Biochemist: A phenylalanine stands out on one helix of this target, with leucines nearby and glutamates on either side. The protein is Tetratricopeptide TPR_2 from Methanomicrobiales, possibly just one domain of it: MFWREIELNPEEPAIWDNLGDCYEMIGESEKAIEAYFRSIELGLEDPEVYMRLADLLISQGDYEESLELFDLIITMTPDDAEVWKVRADILYELSRYSEALESVNTG

The starting binder is an antibody Fv: VH: QVQLVQSGAEVKKPGASVKVSCKASGYNFNAYVIHWVRQAPGQRLEWMGWIDNIENNPKYSQKFQGRVTITRDTSASTAYMELSSLRSEDTAVYYCAGSYFFKRLKTRLAYWGQGTLVTVSS VL: DIQMTQSPSTLSASVGDRVTITCRASQSIDDNLAWYQQKPGKAPKLLIYDATTLQSGVPSRFSGSGSGTEFTLTISSLQPDDFATYYCQQNKNDTWTFGQGTKVEIK

Co-folded model of the target and the binder:
């Protein structure tokens, strides 16, 4: 069982990240989201994991929560134009058009 | 491991101001919302306000509105709480505490500083 | 403001006892409740959040239950390390409030 590594190393962010990937592969999206947030809770600072979580949230229609992740990601990778562009797309989906324009212009 | 280390104890006279610092280490400071909570001797914990790092926009308890100023210096990974017009009933231990920026994780104060005793006496 | 009332204010118990502390909110807070343990001279320590979820690293003898206006913290078998003051705290709205605390003393 994939939970066995958690029993041995419950405070290790990478193990929860791996569990999130596993849940995503078997279609357990809510459990994947929980595992990814647990990894962040334990100190994960990897923008790529934040991006996977954000993409998963978008796929579930959770645009507000995905925006929170992008707001954090831009503080970590402010020079990444693609991040600003995706953030603008999320804002557009939320009908926050002036903020979306600002995000495109900043990227 | 997130660590919050606060400035040392202060003794103040009525009418003065005090500024307490809270330095964060261990994790990305941007991922925290920093709260200030005080505890007078023998009394309950009392929430004073918070500040986030994304908008850098403080929110205050109505009780302290007008007397408290909460600020943040991201480059120093430090939050500050300043309380003005001190009275003897402001004698308390002042804590900083961290919750996560993310809405689903903001429901709790997971990390606490060691506390700063502020004594207000003539 | 939402008022939080704990009972009892003080509780005397022996090692091994089952301890129950209650917390009542003046209006419904759904599951937006946390429990903290505080020892003299120390900062509070988070035990339970979202009414029932155990914080990482907290012993399984601690459990939380309830929703709406009535909440319970239970210590299934009291240990020497558990003599402390316990606080509930609501976080439903922008104005957070704590209960007055319950001191658990050695009998």

Structural biologist: Every structure and binding effect here is a model's prediction, not an experimental finding. H: and L: mark the antibody's heavy and light chains, each numbered sequentially; unprefixed residues are the target's. Each mutant is built on, and compared with, the best design so far, the incumbent.

Biochemist: Does H:p.Tyr27Gln/H:p.Ile54Leu/H:p.Leu105Ile compromise recognition of the target?

Structural biologist: Yes, predicted recognition suffers. Originally, H:Tyr27 in CDR-H1 lies against Leu42 and Gly43, H:Ile54 in CDR-H2 against Asp71, and H:Leu105 in CDR-H3 against Phe37 and Glu41. The mutant cannot be placed reliably, and no single edit can be blamed.

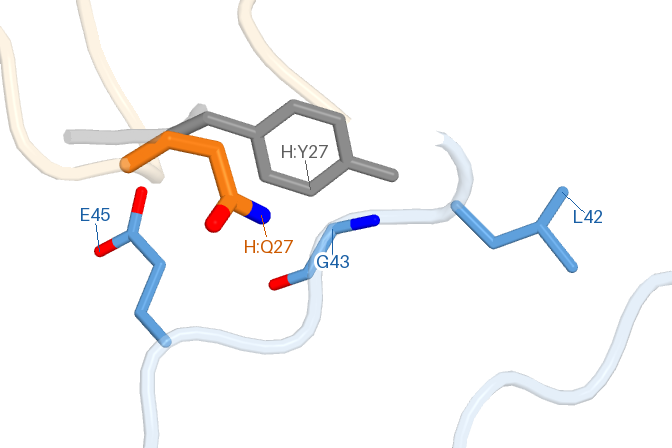
H:p.Tyr27Gln near Leu42, Gly43 and Glu45, with the old side chain gray, the new one orange and target residues blue. In every panel, a dashed line is a polar contact in that particular model; a bond that most other predictions lack is treated as absent in the text.

Biochemist: Would H:p.Leu105Ser/L:p.Tyr49Phe help or hurt the interaction?

Structural biologist: Hurt, by prediction, and the pose is uncertain. Framework residue L:Tyr49 has no stable target contact to lose, so I suspect the serine, which is small and polar for covering Phe37.

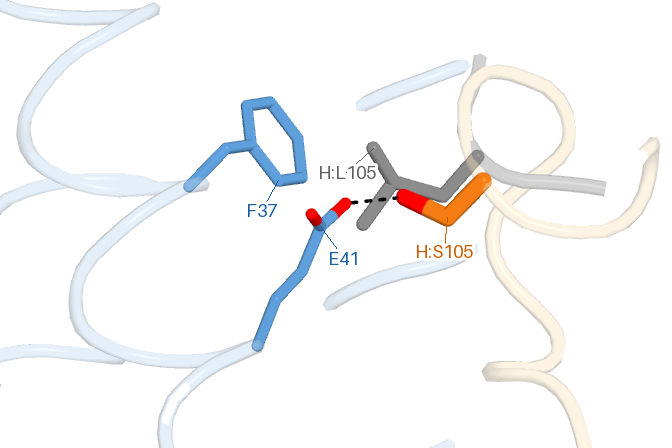
H:p.Leu105Ser with Phe37 and Glu41.

Biochemist: Does H:p.Asn30Asp/H:p.Arg104Thr make it a weaker binder?

Structural biologist: Yes, weaker in the model, with no dependable pose. In the incumbent, H:Asn30 hydrogen-bonds to Thr75, while H:Arg104 rests on Phe37 and forms a salt bridge with Glu65. Both edits make the binder more negative, which probably suits this acidic surface poorly.

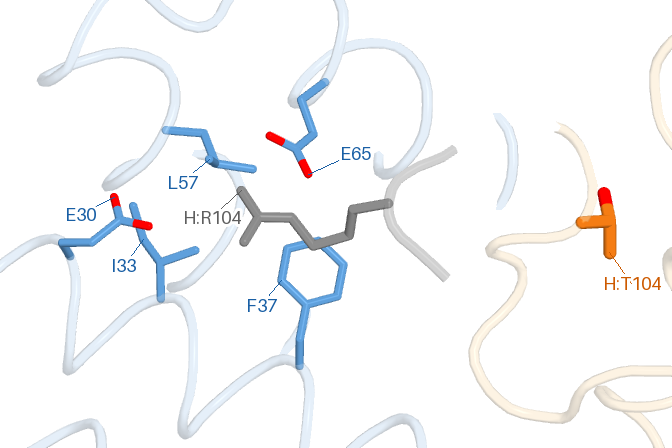
H:p.Arg104Thr laid onto the earlier pose, near Ile33, Phe37 and Glu65.

Biochemist: Does H:p.Asn30Leu/H:p.Ile54Leu compromise recognition?

Structural biologist: No, predicted recognition improves, and this becomes the incumbent. H:Leu30 trades the Thr75 hydrogen bond for packing, while H:Leu54 stays against Asp71. H:Tyr100 gains a hydrogen bond to the Ile40 backbone and H:Phe101 reaches Leu72, though L:Ser56 loses its bond to Arg38. Threonine's methyl group may favor a nonpolar partner, but the edits share the credit.

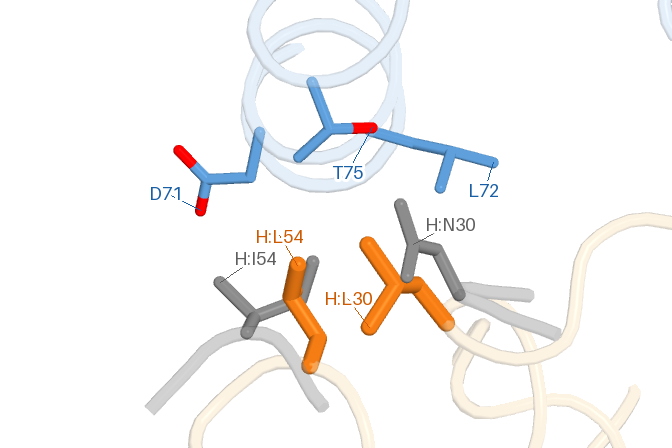
H:p.Asn30Leu/H:p.Ile54Leu with Asp71, Leu72 and Thr75.

Biochemist: Would H:p.Phe102Lys/H:p.Leu105Val help or hurt?

Structural biologist: Hurt badly, the prediction says. H:Phe102 normally sits among Phe37, Glu68, Leu69 and Leu72, a largely greasy patch. Lysine would put a charge there while valine shortens the neighboring contact with Phe37, plausibly explaining why no convincing pose emerges.

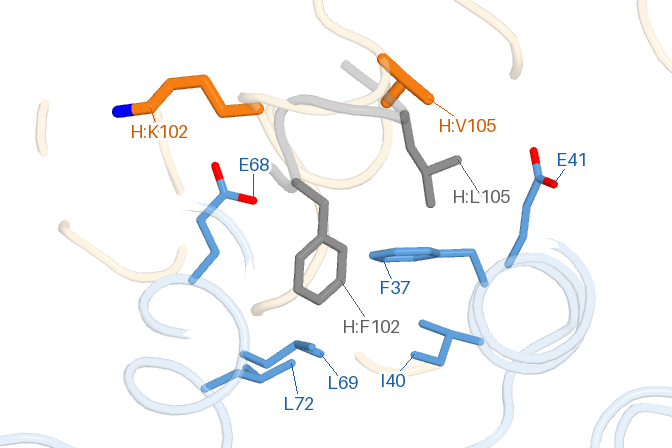
H:p.Phe102Lys/H:p.Leu105Val laid onto the earlier pose, near Phe37, Glu41, Leu69 and Leu72.

Biochemist: Does H:p.Leu30Ser/H:p.Phe101Ile weaken binding?

Structural biologist: Yes, it is expected to. H:Ser30 gives up the packing against Thr75 and only grazes Leu72. H:Ile101 just brushes Glu68 and Leu72, where phenylalanine made firm contact. Both shorter side chains seem to fall short of the helix.

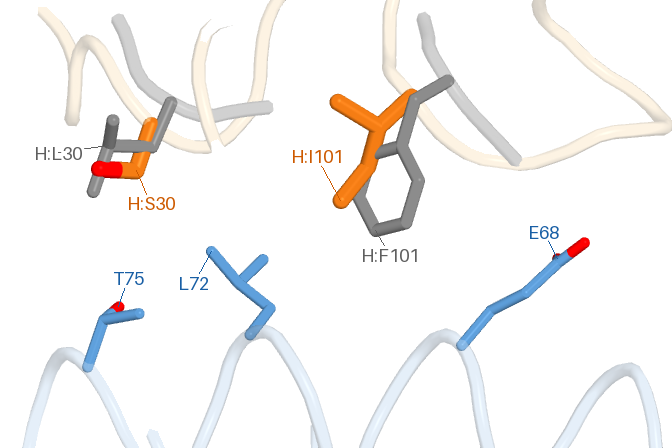
H:p.Leu30Ser/H:p.Phe101Ile with Glu68, Leu72 and Thr75.

Biochemist: Is recognition compromised by H:p.Tyr100Pro/H:p.Phe102Tyr/L:p.Ser56Ala?

Structural biologist: Yes, severely in the model, leaving the pose unresolved. The incumbent's H:Tyr100 hydrogen-bonds to the Ile40 and Glu41 backbone, whereas L:Ser56 in CDR-L2 hardly meets Arg38. Proline may distort CDR-H3, or the added hydroxyl at H:102 may sit badly among the leucines.

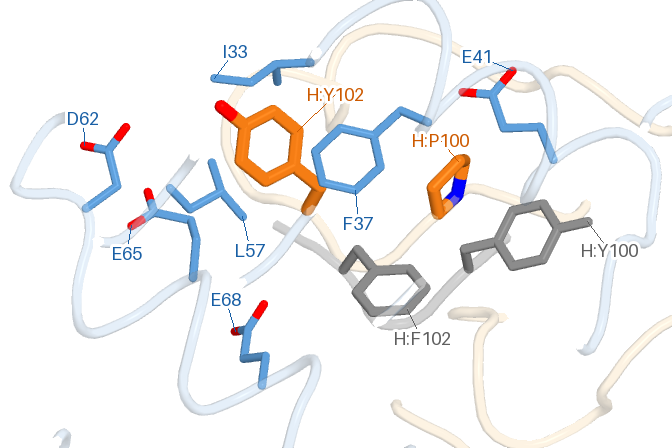
H:p.Tyr100Pro/H:p.Phe102Tyr with Phe37, Glu41, Glu65 and Glu68.

Biochemist: Would H:p.Phe102Leu/H:p.Lys103Tyr/L:p.Lys92Tyr help or hurt?

Structural biologist: It is predicted to hurt greatly, and no trustworthy pose appears. Leucine keeps H:102 nonpolar, H:Lys103 had bonded to Glu68 through its backbone, and L:Lys92 in CDR-L3 had no lasting contact. Losing positive charge against an acidic target could matter, but the causes are entangled.

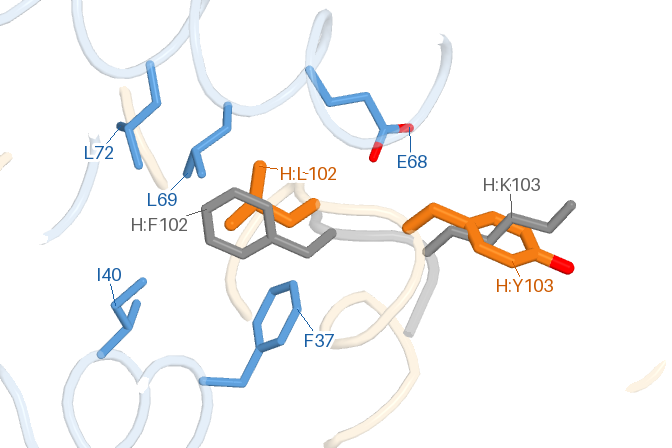
H:p.Phe102Leu/H:p.Lys103Tyr with Phe37, Glu68, Leu69 and Leu72.

Biochemist: Does H:p.Tyr100Pro/H:p.Arg104Tyr give a weaker binder?

Structural biologist: Yes, much weaker by prediction, with an uncertain placement. Tyrosine cannot reproduce the arginine's salt bridge to Glu65, and proline again may strain the loop. Either could be enough.

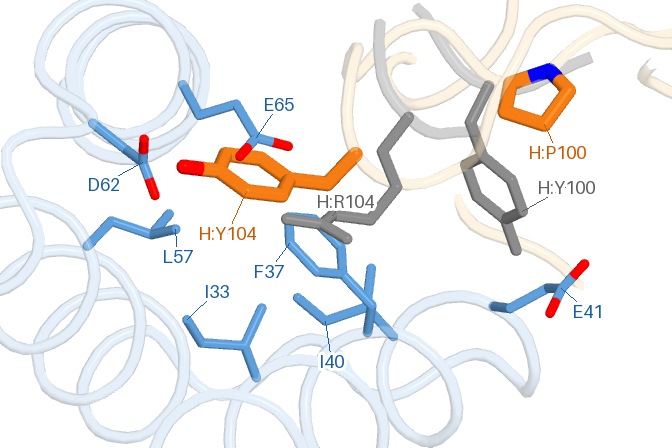
H:p.Tyr100Pro/H:p.Arg104Tyr laid onto the earlier pose, near Phe37, Ile40, Glu41 and Glu65.

Biochemist: Does H:p.Phe102Asn alone compromise recognition?

Structural biologist: Yes, computed recognition drops sharply, and the model cannot settle on a pose. Here the edit is isolated. I infer that a small polar amide cannot replace the nonpolar surface that meets Phe37, Leu69 and Leu72.

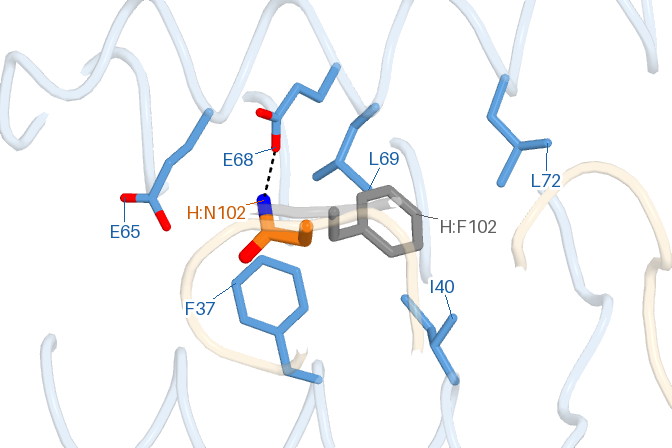
H:p.Phe102Asn with Phe37, Glu68, Leu69 and Leu72.

Biochemist: Would H:p.Leu105Val/L:p.Ser56Thr help or hurt?

Structural biologist: Hurt a great deal in the prediction, again without a credible pose. L:Ser56 only skims Arg38, so valine is the likelier cause. Shorter and branched near the backbone, it may not reach Phe37 and Glu41 as leucine does.

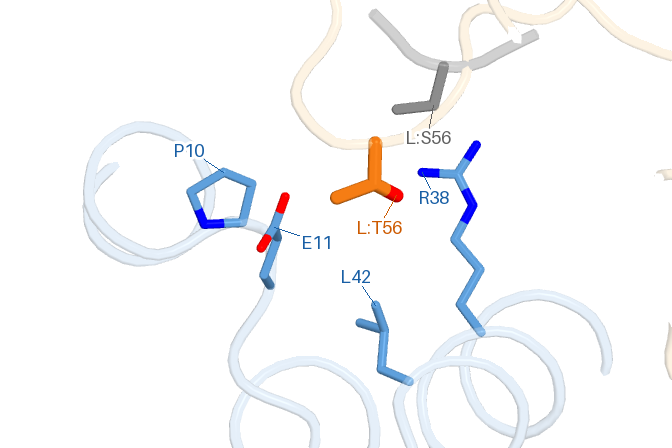
L:p.Ser56Thr with Glu11, Arg38 and Leu42.

Biochemist: Does H:p.Phe101Arg make the binder weaker?

Structural biologist: No, it is predicted to be stronger, and becomes the incumbent. H:Arg101 keeps the contact with Leu72 but drops that with Glu68, and L:Ser56 regains its hydrogen bond to Arg38. Arginine's long stem can pack while its charge probably complements the acidic surroundings, although no new salt bridge appears.

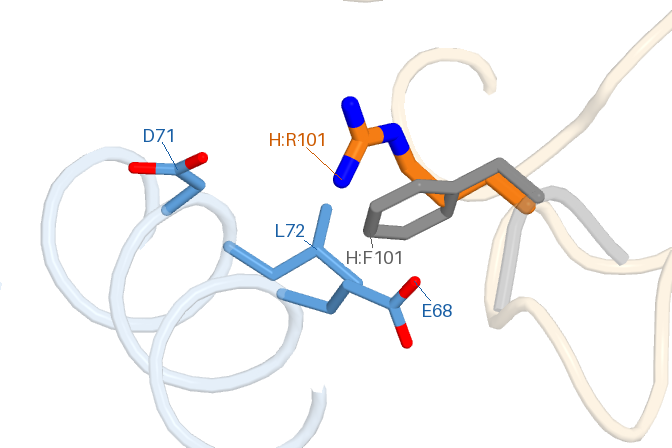
H:p.Phe101Arg with Glu68, Asp71 and Leu72.

Biochemist: Does H:p.Arg104Asn compromise recognition?

Structural biologist: Yes, heavily in the model, and the pose becomes unreliable. Asparagine has neither the length to lie along Phe37 nor the charge to pair with Glu65. This lone edit suggests that at least one of those roles is crucial.

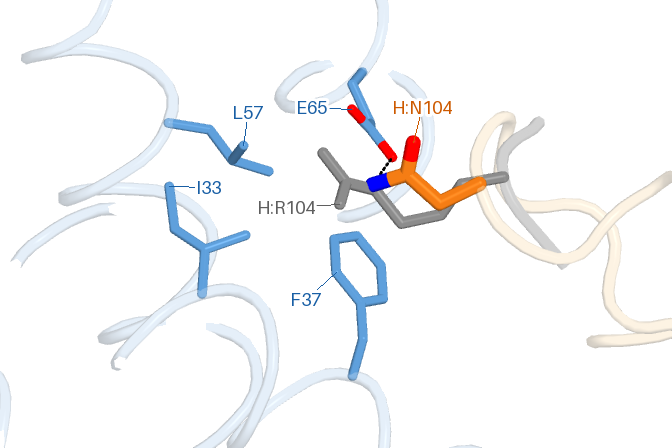
H:p.Arg104Asn with Ile33, Phe37, Leu57 and Glu65.

Biochemist: Would H:p.Leu30Ile/H:p.Arg104Lys/L:p.Ser56Asn help or hurt?

Structural biologist: Hurt considerably, by prediction, with no secure pose. Lysine keeps the charge but lacks arginine's flat guanidinium group, so charge alone may not suffice. However, the other edits could disturb H:Leu30's packing with Thr75 and L:Ser56's hydrogen bonds to Glu11 and Arg38.

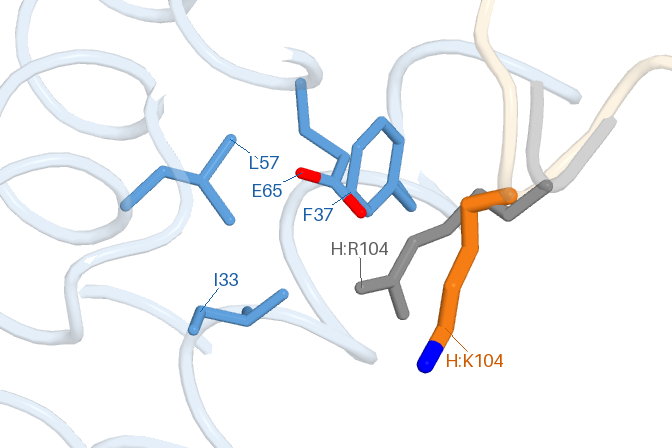
H:p.Arg104Lys with Ile33, Phe37, Leu57 and Glu65.

Biochemist: Does H:p.Lys106Pro/L:p.Lys92Tyr weaken binding?

Structural biologist: Yes, modelled binding is weaker. Neither position holds a steady target contact before or after, yet CDR-H3's contacts shift. H:Arg104 adds a salt bridge to Asp62 and packing with Glu65, and H:Lys103 leans on Glu68, while H:Tyr100 loses packing with Ile40 and H:Phe102 with Glu68. Loop shape or lost charge may be responsible; the contacts don't decide it.

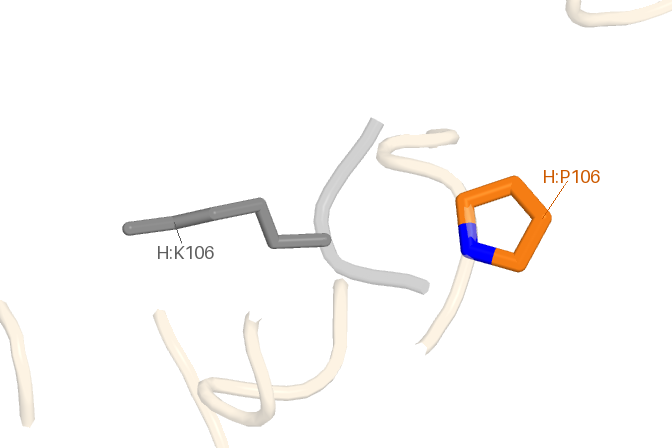
H:p.Lys106Pro, with the old binder laid onto the new pose and no target residue near enough to draw.

Biochemist: Does H:p.Tyr32Leu/H:p.Pro58Thr/H:p.Tyr111Leu compromise recognition?

Structural biologist: No, it improves in the prediction, giving a new incumbent. H:Tyr111 had only grazed Glu41, and none of the new residues steadily contacts the target. H:Leu54 gains contact with Leu72, while L:Ser56 loses its bond to Glu11. The contacts don't really explain the gain, which may be indirect.

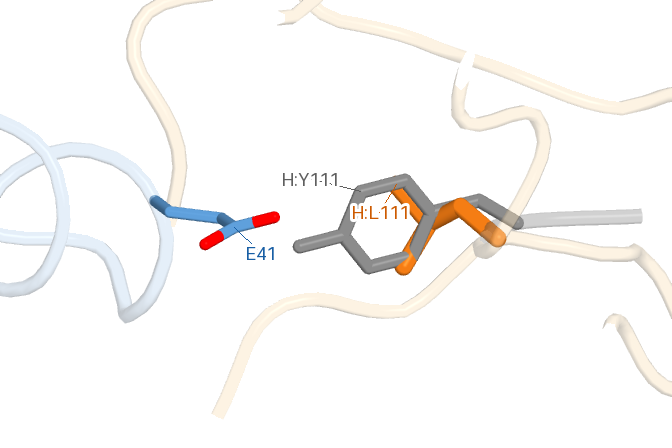
H:p.Tyr111Leu with Glu41.

Biochemist: Would H:p.Phe102Trp/H:p.Leu105Ile help or hurt?

Structural biologist: Hurt substantially, the model says. H:Trp102 keeps phenylalanine's partners, adds Ile40 and Tyr50, and hydrogen-bonds to the Glu68 backbone. H:Ile105 still meets Phe37 and Glu41, and H:Arg104 gains contacts with Ile33, Asp62 and Glu65. But H:Lys103 loses its backbone bond to Glu68, and H:Leu54 leaves Leu72. The larger ring or altered branching may displace the loop, so extra contacts need not mean a better fit.

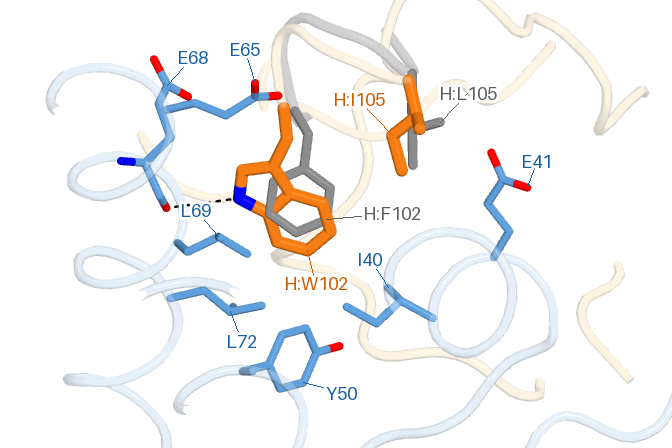
H:p.Phe102Trp/H:p.Leu105Ile with Ile40, Glu41, Tyr50, Glu68 and Leu72.

Biochemist: Does H:p.Tyr100Asn/H:p.Phe102Leu make it a weaker binder?

Structural biologist: No, a stronger one by prediction, and it takes over as incumbent. H:Leu102 retains Phe37, Glu68, Leu69 and Leu72, so this patch apparently needs no aromatic ring. That casts suspicion on the lysine edits in the earlier H:Leu102 mutant. H:Asn100 only brushes Ile40, giving up tyrosine's hydrogen bond and packing, and H:Leu54 loses Leu72. These losses leave the improvement unexplained, and neither edit earns sole credit.

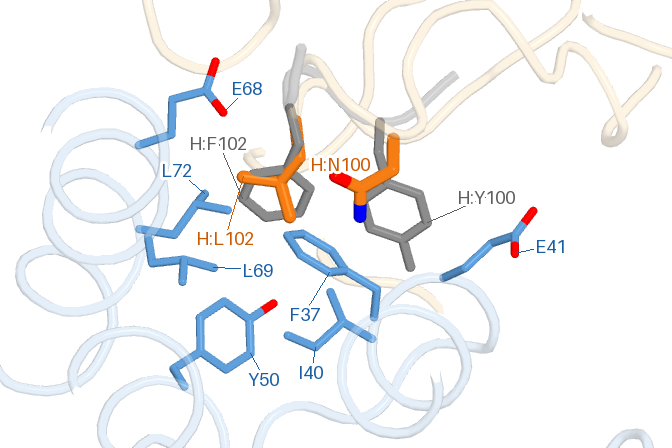
H:p.Tyr100Asn/H:p.Phe102Leu with Phe37, Ile40, Glu41, Leu69 and Leu72.

Biochemist: Which design comes out best overall?

Structural biologist: That last incumbent, with a confidently modelled interface and far better predicted binding than the start. It carries H:p.Asn30Leu/H:p.Tyr32Leu/H:p.Ile54Leu/H:p.Pro58Thr/H:p.Tyr100Asn/H:p.Phe101Arg/H:p.Phe102Leu/H:p.Tyr111Leu, and reads: VH: QVQLVQSGAEVKKPGASVKVSCKASGYNFLALVIHWVRQAPGQRLEWMGWIDNLENNTKYSQKFQGRVTITRDTSASTAYMELSSLRSEDTAVYYCAGSNRLKRLKTRLALWGQGTLVTVSS VL: DIQMTQSPSTLSASVGDRVTITCRASQSIDDNLAWYQQKPGKAPKLLIYDATTLQSGVPSRFSGSGSGTEFTLTISSLQPDDFATYYCQQNKNDTWTFGQGTKVEIK

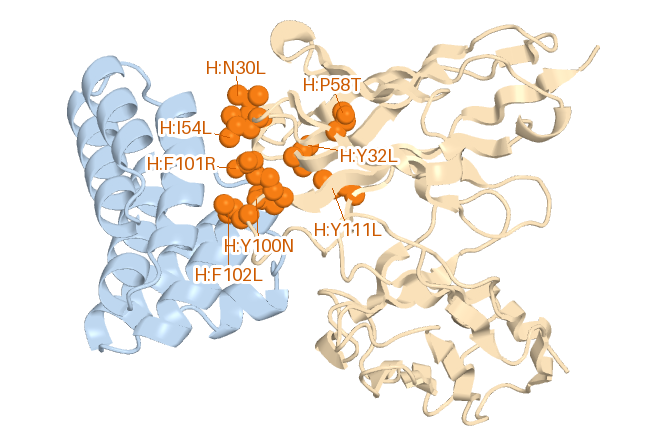
The final complex, target pale blue and binder pale orange, with side chains that differ from the start as orange spheres.

Biochemist: So what does this target want from a binder?

Structural biologist: The predictions favor a CDR-H3 that covers Phe37 and its neighboring leucines with nonpolar side chains and meets the surrounding glutamates with positive charge. That means leucine or phenylalanine at H:102, leucine at H:105, and arginine at H:104 for Phe37 and Glu65. H:Arg108 pairs with Glu41, the H:Lys103 backbone bonds to Glu68, and arginine is preferred at H:101.

Around that core, they favor leucines at H:30 and H:54, against Thr75 and Asp71. H:Tyr27 hydrogen-bonds to the Ile40 and Glu41 backbone in the final model, and L:Ser56 to Arg38. H:Glu55 sits near the like-charged Asp71, an untested possible liability.

They argue most clearly against a small polar residue at H:102 or H:104. Prolines in CDR-H3, tryptophan at H:102 and replacements for H:Leu105 also fare poorly, though only ever alongside other edits.